# Substitutions in a nanobody designed against Regulator of sigma D

Target, Regulator of sigma D from Sodalis glossinidius: MLNQLENLAKCVGGNNELIDQWLQARKGLLVAYYHLIGLKPNKEKHTPLDEEALDAFCHQLVDYLSAGHFLVYDSIVPEGESSSTLTYSGLQENTQQIMALYDSHLENAIDHDNYLSFQEALSGVGEALATRFVLEDKLIQQAME

Starting binder, a nanobody (VHH): QLQLVETGGGLVKPGGSLRLSCVVSGFTLSFFGMAWVRQAPGKELEWVSSIDEKLGSIYYEDSVKGRFTISTDNAKNTLYLQMSSLKPEDTAVYYCARAFFAKRPRRVDHWGQGTQVTVSS

A model of the two together, with the target as the first chain:
Amino acid sequence: MLNQLENLAKCVGGNNELIDQWLQARKGLLVAYYHLIGLKPNKEKHTPLDEEALDAFCHQLVDYLSAGHFLVYDSIVPEGESSSTLTYSGLQENTQQIMALYDSHLENAIDHDNYLSFQEALSGVGEALATRFVLEDKLIQQAME
Amino acid sequence: QLQLVETGGGLVKPGGSLRLSCVVSGFTLSFFGMAWVRQAPGKELEWVSSIDEKLGSIYYEDSVKGRFTISTDNAKNTLYLQMSSLKPEDTAVYYCARAFFAKRPRRVDHWGQGTQVTVSS
């Protein structure tokens, strides 16, 4: 993902393609999230979490967040725009919120066997992602002037 | 061309001090998370410290907390690691990295070449 985005970011007039590829990555992340929350544990069987679905979501989450910070936000934001600075600070705070939940409850969820804490963390990540997409959409609107 | 160039390593006695510098080019340092990572001979990479200046977030690995200070100089596009009360266990190659992190680096997209720090009598 990052290599494709880097190539698009270097192209003259490539912002539309960069944004399209980025939004496709967002769609993939959301598909993984909704797939994961659609997997209901059977409390009567005490079945473990679906490791494959969790790993897929976690991998895509970190890739999406890091690609934004490494490349996308700076590539599409006009230099010196003060409203973009506030949105970028909001994205940094949102990243810290998501990664605190990731570090505490998602990365090691299988080892802790605490399904209620996992579900609360997953719901919190979903809410933070919704907030994040609003912030990212502001950056996209500014790039489309 | 993205570049990270570390300097300031060397040989120092236990209890001594060193200041590492990382001059970056090709990007504005204050817009990204930055980290110092070290590797002792035959050991795995170990996160040392990170900074995200926009959030004012600074993190230290427990073993260096209180002895090391990370900082930046945006006019020079330079990241620093001030090391004091150095111990033989601090002997390593120190790398500057551009990183995505919460408390510790989760992804690194660019590394410096490293600078050797040797703490010995």

The site is a helical surface of the target that mixes hydrophobic side chains, such as Val62, Phe70 and Met99, with polar and acidic ones. Residues are numbered sequentially along each chain, without an antibody numbering scheme.

All structures and effects on binding described here are inferred by computation, and none has been measured. Each round makes one substitution in the incumbent, the best design so far, within one of the binding loops (CDR1, CDR2 or CDR3). The starting design cannot be placed on the target with confidence.

## 1. Ser57Thr

Binder Ser57, in CDR2, has no assignable contacts, and threonine adds a methyl group while keeping the hydroxyl. The variant ranks about level with the starting design, which remains the incumbent. Its placement is still uncertain.

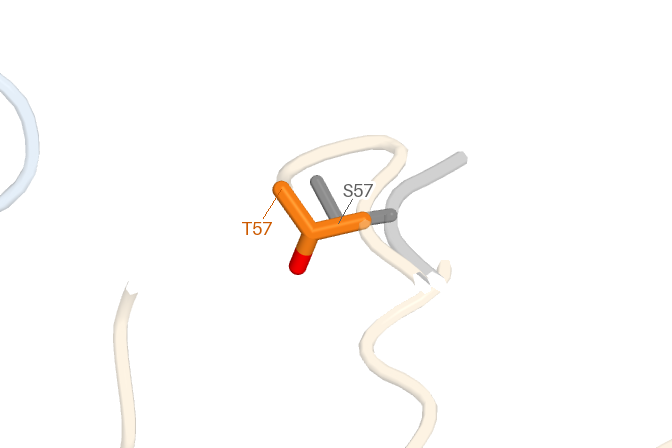
Ser57Thr, with the old binder overlaid on the new pose, the old side chain gray and the new one orange; target residues, otherwise blue, are too distant to appear. Dashes in these pictures mark polar contacts in a single prediction; only those that persist from model to model count as bonds in the text.

## 2. His110Asn

In CDR3, the ring of binder His110, whose partners are unknown, gives way to a smaller amide. The calculation probably disfavors this change, and histidine stays. Neither version docks reliably, so contacts offer no explanation.

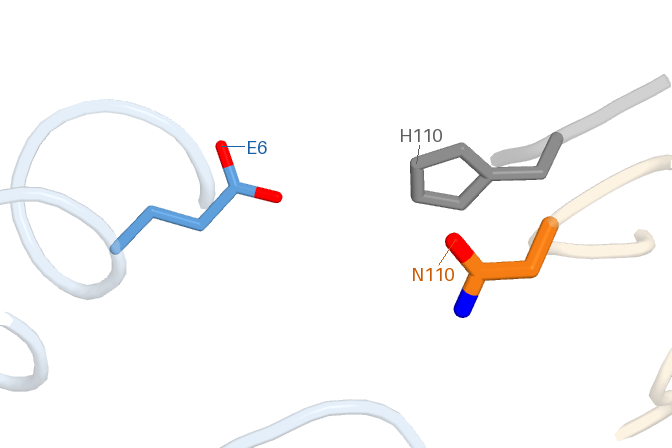
His110Asn, shown with target Glu6.

## 3. Phe31Lys

A flexible, positively charged lysine replaces binder Phe31, a CDR1 aromatic with no defined contacts. The substitution is predicted to be harmless but brings no gain and is not kept. The binder's orientation remains unresolved.

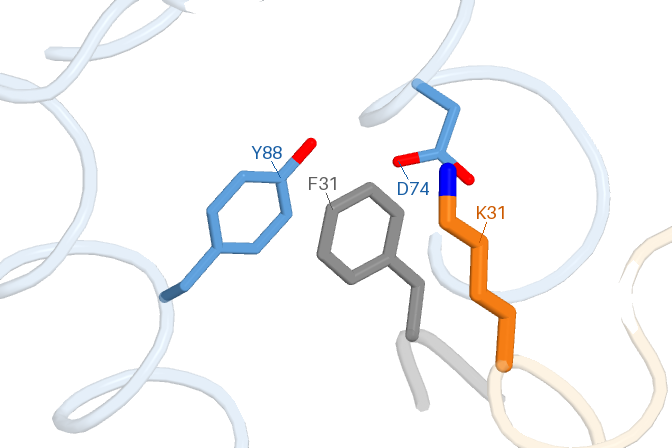
Phe31Lys, shown with target Asp74 and Tyr88.

## 4. Arg107Lys

Binder Arg107, in CDR3, has no established partner in the incumbent; lysine keeps its charge but trades the guanidinium group for an amine. The variant ranks lower and is dropped. It has no dependable pose, though the result suggests that positive charge alone does not satisfy this position.

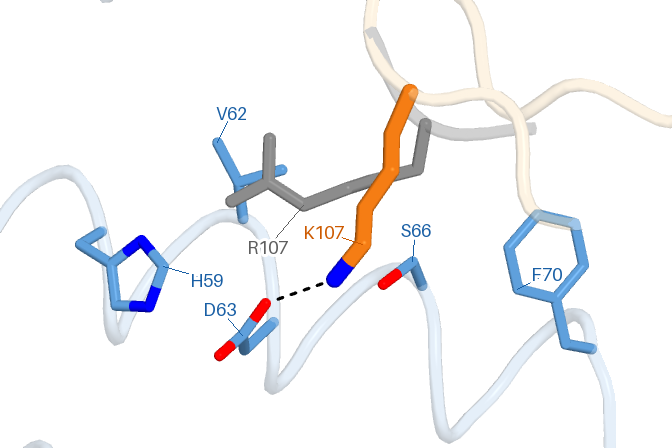
Arg107Lys amid target His59, Val62, Asp63, Ser66 and Phe70.

## 5. Phe32Arg

Arginine takes the place of binder Phe32, a CDR1 residue whose contacts are undetermined. This is predicted to be harmful, so phenylalanine is retained. Losing a hydrophobic ring may be the cost, but there is no trustworthy complex to confirm it.

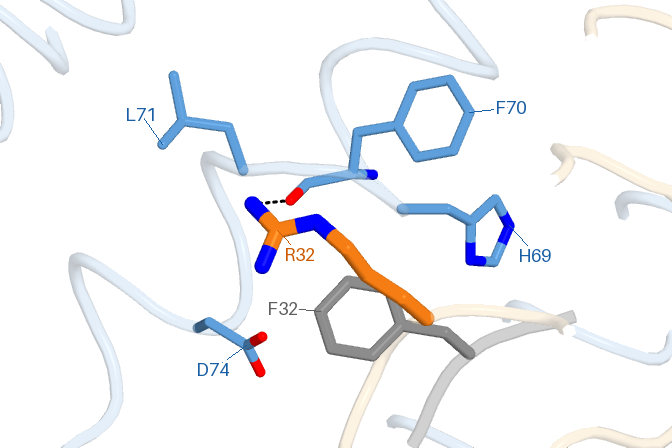
Phe32Arg, shown with target His69, Phe70, Leu71 and Asp74.

## 6. Arg107Trp

Binder Arg107, still without assigned contacts, becomes a bulky, neutral tryptophan. The prediction puts the two designs about even, and arginine stays. The variant is not reliably placed either. Both side chains carry a flat group that lysine lacks, which might account for the tolerance.

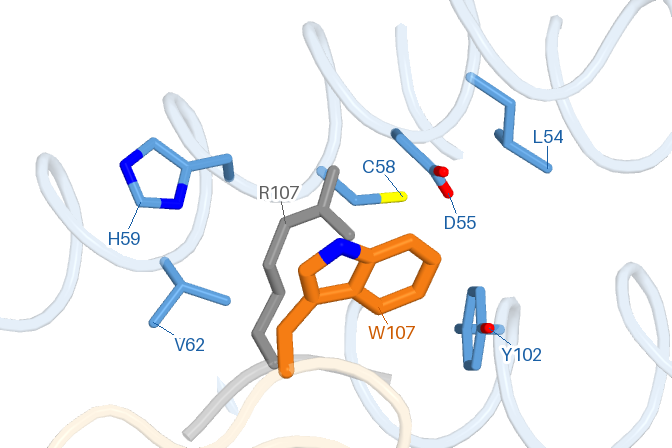
Arg107Trp with target Leu54, Asp55, Cys58, His59, Val62 and Tyr102, the old binder overlaid on the new pose.

## 7. Leu55Tyr

In CDR2, binder Leu55 has no known partner and is exchanged for a larger, aromatic tyrosine. The change is predicted to be tolerated, without displacing the incumbent. No clear binding mode emerges.

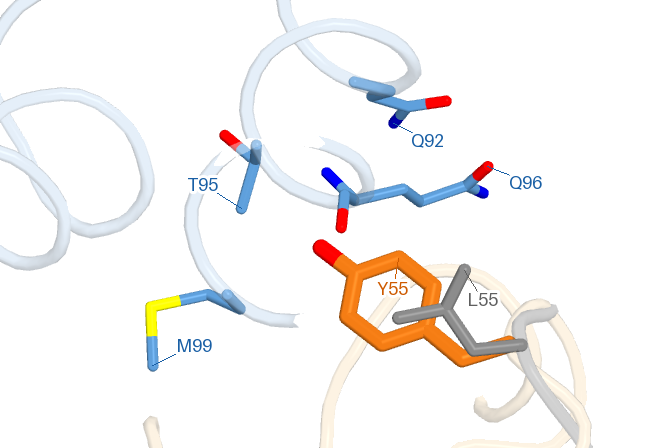
Leu55Tyr with target Gln92, Thr95, Gln96 and Met99, the old binder overlaid on the new pose.

## 8. Leu55Lys

The same binder leucine, its contacts still undefined, is changed to lysine. This variant comes out behind in the prediction and is set aside. Its placement is uncertain, but the contrast with tyrosine suggests that the position accepts an uncharged side chain more readily than a cation.

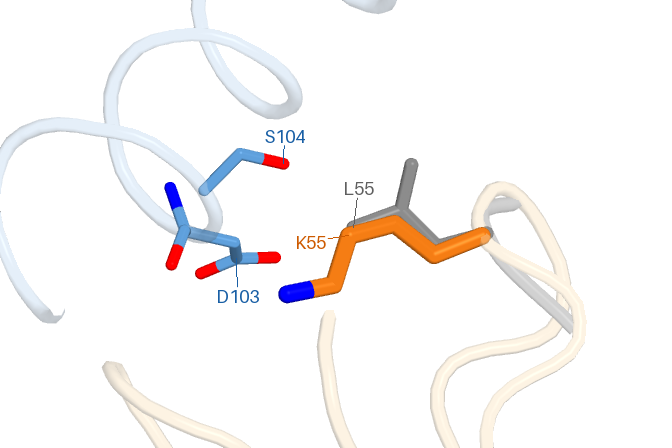
Leu55Lys with target Asp103 and Ser104, the old binder overlaid on the new pose.

## 9. Arg106Phe

Phenylalanine replaces binder Arg106, a CDR3 residue with no assignable contacts. The calculation disfavors the substitution, and arginine is kept. No reliable pose results, so it is only a conjecture that a positive charge is missed against this acidic target.

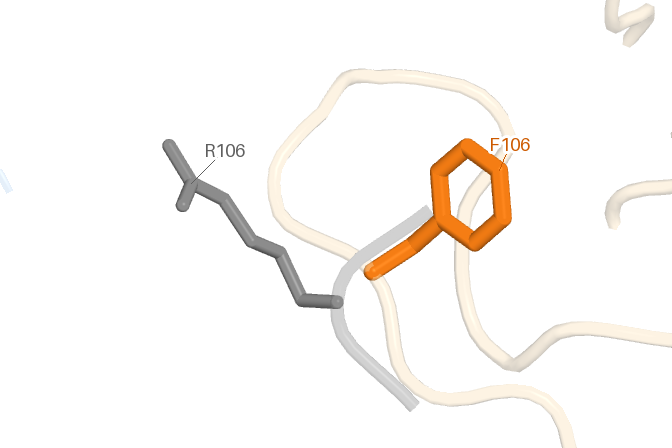
Arg106Phe, with the old binder overlaid on the new pose and no target residue near enough to draw.

## 10. Lys54Gly

Binder Lys54, in CDR2 and likewise without defined partners, loses its entire side chain. The variant ranks far higher and becomes the incumbent. The binder now has a credible modelled pose, although Gly54 itself makes no lasting contact with the target. The benefit is therefore probably indirect: lysine may have obstructed docking, or glycine may allow a backbone conformation that seats the loop.

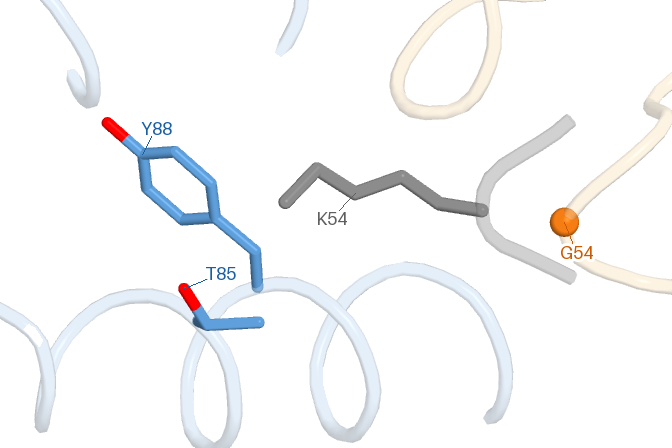
Lys54Gly, shown with target Thr85 and Tyr88.

## 11. Pro105Phe

Binder Pro105, in CDR3, does not consistently touch the target and is replaced by phenylalanine. The change is predicted to be severely damaging and is rejected. The binder no longer docks convincingly. Proline restricts the backbone, and this incumbent may rely on that restraint to hold the loop in shape.

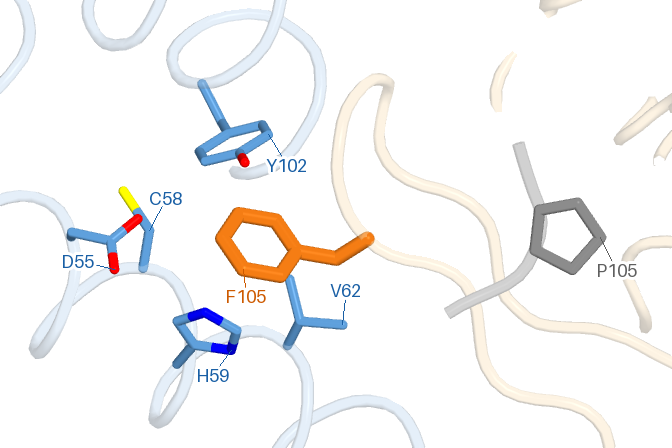
Pro105Phe with target Asp55, Cys58, His59, Val62 and Tyr102, the old binder overlaid on the new pose.

## 12. Ser30Leu

Leucine replaces binder Ser30 in CDR1, whose backbone hydrogen-bonds to target Gln92. The ranking is essentially unchanged, and serine stays.

Leu30 only grazes that glutamine, and binder Phe31 loses its packing on target Thr85 and its backbone bond to target Gln92. Meanwhile, binder Phe32 meets target Asp74, and binder Arg107 gains hydrogen bonds to target His59. These shifts plausibly cancel.

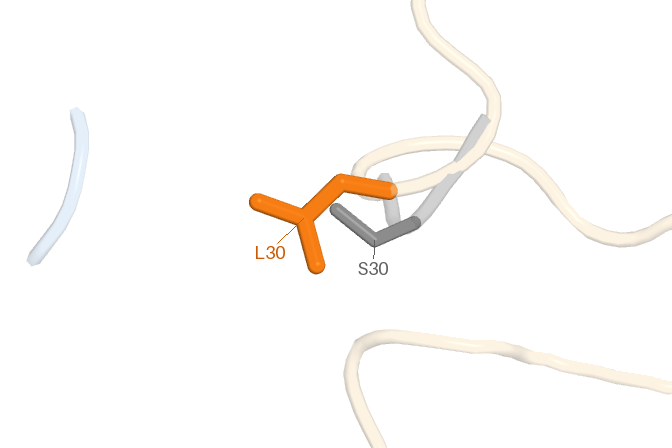
Ser30Leu, with no target residue near enough to draw.

## 13. Ala102Ser

Binder Ala102, in CDR3, rests against target Met99, and serine adds a hydroxyl to it. The substitution is predicted to be helpful and joins Gly54 in the incumbent.

Ser102 keeps the methionine contact and hydrogen-bonds to target Asp103. Binder Lys103 gains packing and a backbone hydrogen bond with the same aspartate, and binder Arg106 now lies against target Tyr102. Binder Ser30, Phe31 and Leu55 lose contacts with target Gln92, Thr85 and Glu93, respectively. A small donor beside a carboxylate probably anchors CDR3 well enough to outweigh those losses.

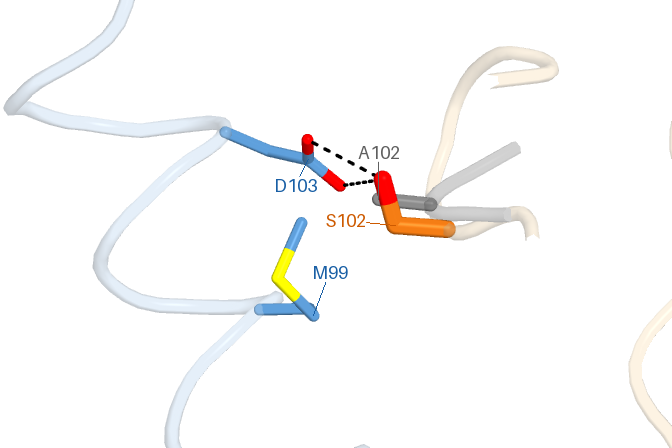
Ala102Ser, shown with target Met99 and Asp103.

## 14. Pro105Phe

Binder Pro105, still lacking a stable target contact, is again changed to phenylalanine, now alongside Ser102. This time the substitution is predicted to be harmless, though with no advantage it is not adopted.

Phe105 packs against target Val62, Met99 and Tyr102, while binder Leu55 gains contacts with target Thr95, Gln96 and Met99. In exchange, binder Phe100 leaves target Val62, binder Ser102 leaves target Met99, and the salt bridge from binder Arg104 to target Glu107 breaks. The ring seems to compete with its neighbours for the same surface. Only Ser102 distinguishes this background from that of round 11, so its anchoring may make the proline dispensable.

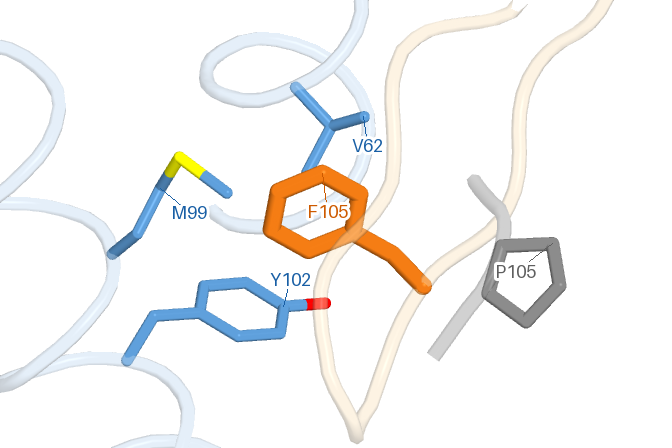
Pro105Phe with target Val62, Met99 and Tyr102, the old binder overlaid on the new pose.

## 15. Phe31Arg

Binder Phe31, in CDR1, merely brushes target Gln92 and is exchanged for arginine. The variant comes out ahead in the prediction and becomes the incumbent.

Arg31 forms a salt bridge with target Asp74, which likely contributes more than the underused ring did. Lysine brought no gain in round 3, perhaps because that binder lacked a settled pose or because lysine has a shorter reach.

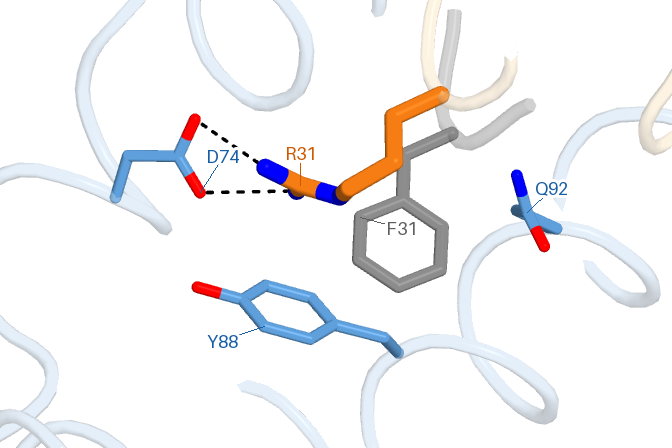
Phe31Arg, shown with target Asp74, Tyr88 and Gln92.

## 16. Arg107Gly

Glycine replaces binder Arg107. In the incumbent, this arginine forms a salt bridge with target Asp63, hydrogen-bonds to the side chain and backbone of target His59, and lies along target Val62, Ser66 and Phe70. The calculation strongly disfavors the change, and arginine remains.

The variant cannot be placed reliably. Glycine probably removes both polar anchoring and packing surface while loosening the loop. Tryptophan's earlier neutrality, in a binder with no settled pose, does not show that it could fill this role.

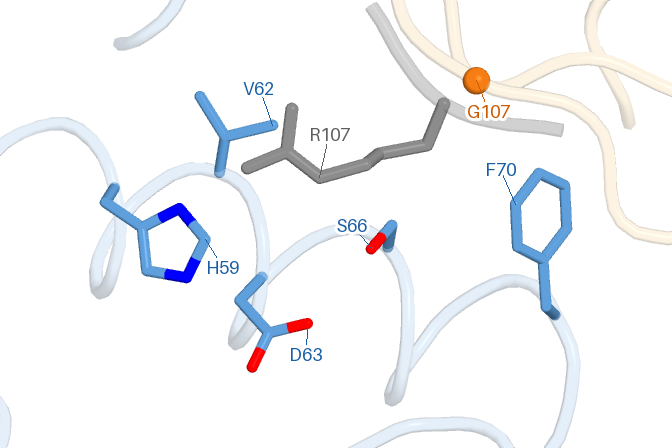
Arg107Gly amid target His59, Val62, Asp63, Ser66 and Phe70.

## 17. Arg31Trp

Binder Arg31, paired with target Asp74, becomes tryptophan. The variant probably ranks lower and is not carried forward.

Trp31 packs against target Thr85, Tyr88 and Gln92, but the salt bridge is gone and binder Leu55 parts from target Gln96. Together with round 15, this suggests that charge pairing is worth more here than aromatic surface.

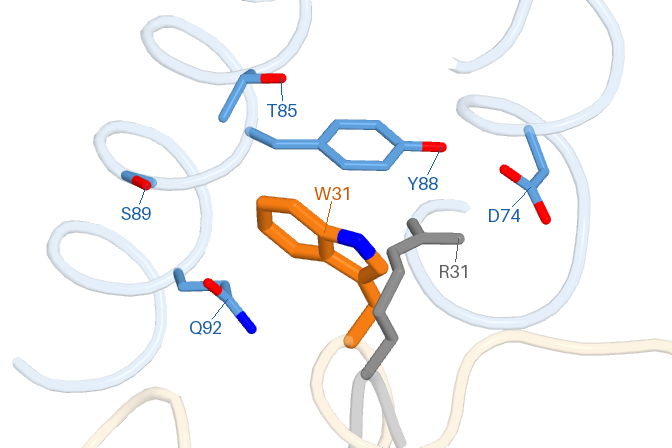
Arg31Trp, shown with target Asp74, Thr85, Tyr88, Ser89 and Gln92.

## 18. Leu55Tyr

Tyrosine again replaces binder Leu55, which now sits against target Gln92 and Gln96. The calculation favors neither version, so leucine stays.

Tyr55 packs against target Gln96 and Met99 and hydrogen-bonds to the backbone of that glutamine. The backbones of binder Arg31 and Gly54 gain bonds to target Gln92 and Gln96, respectively, and binder Arg98 gains packing on target Phe70. The contacts do not explain why these additions bring no predicted benefit.

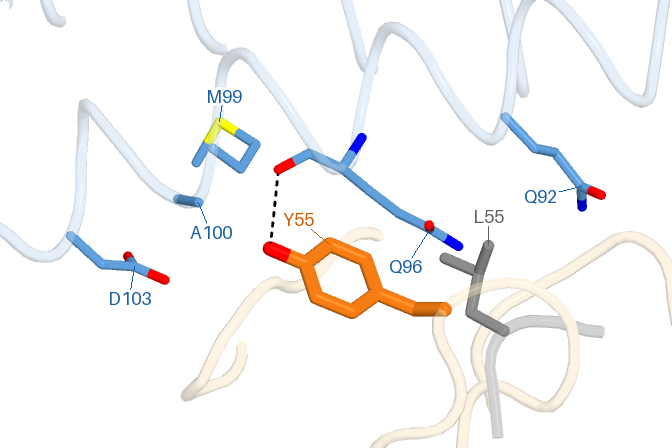
Leu55Tyr, shown with target Gln92, Gln96, Met99, Ala100 and Asp103.

## The final design and what the predictions favor

The best design of the series: QLQLVETGGGLVKPGGSLRLSCVVSGFTLSRFGMAWVRQAPGKELEWVSSIDEGLGSIYYEDSVKGRFTISTDNAKNTLYLQMSSLKPEDTAVYYCARAFFSKRPRRVDHWGQGTQVTVSS

It carries Phe31Arg, Lys54Gly and Ala102Ser and ranks far higher than the starting design. Its interface is predicted with moderate confidence.

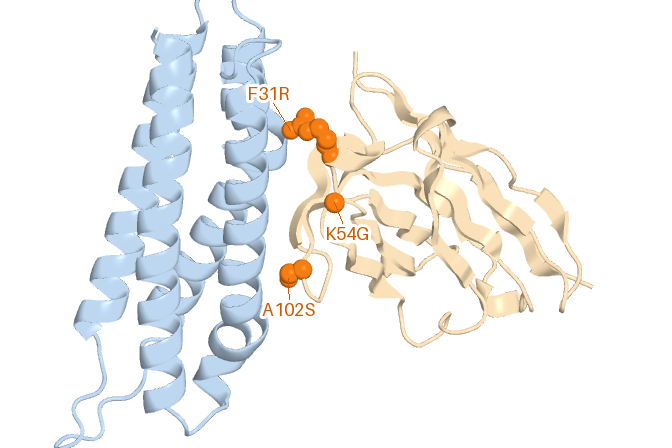
The whole final complex, with the target pale blue, the binder pale orange and the side chains that differ from the start as orange spheres.

CDR3 carries most of the modelled interface. Binder Phe100 covers target Val62, Leu65, Ser66, Phe70, Thr95 and Met99, although no round tests it. Binder Phe32 and Asp109 also pack against target Phe70, whose backbone accepts a hydrogen bond from binder Arg98. Binder Asp109 lies near target Glu6, a possible but untested source of repulsion.

Around this largely hydrophobic centre, the predictions favor side chains that complement the target's acids. Binder Arg31 pairs with target Asp74, binder Arg107 with target Asp63, and binder Arg104 and Arg106 with target Glu107. Target Asp103 engages both binder Arg106 and the small hydroxyl side chain of binder Ser102. In CDR2, the preference is for glycine over lysine at position 54 and for an uncharged leucine or tyrosine at 55.

The predictions argue most strongly against stripping the side chain from binder Arg107 or leaving lysine at 54. Aromatics appear less useful than arginine at 31, and phenylalanine at 105 is tolerated only with Ser102 present. Lysine at 55 or 107, arginine at 32 and phenylalanine at 106 are also disfavored, though in binders without a reliable pose. Overall, the calculation favors well-placed partners for the target's carboxylates over added bulk or extra contacts alone.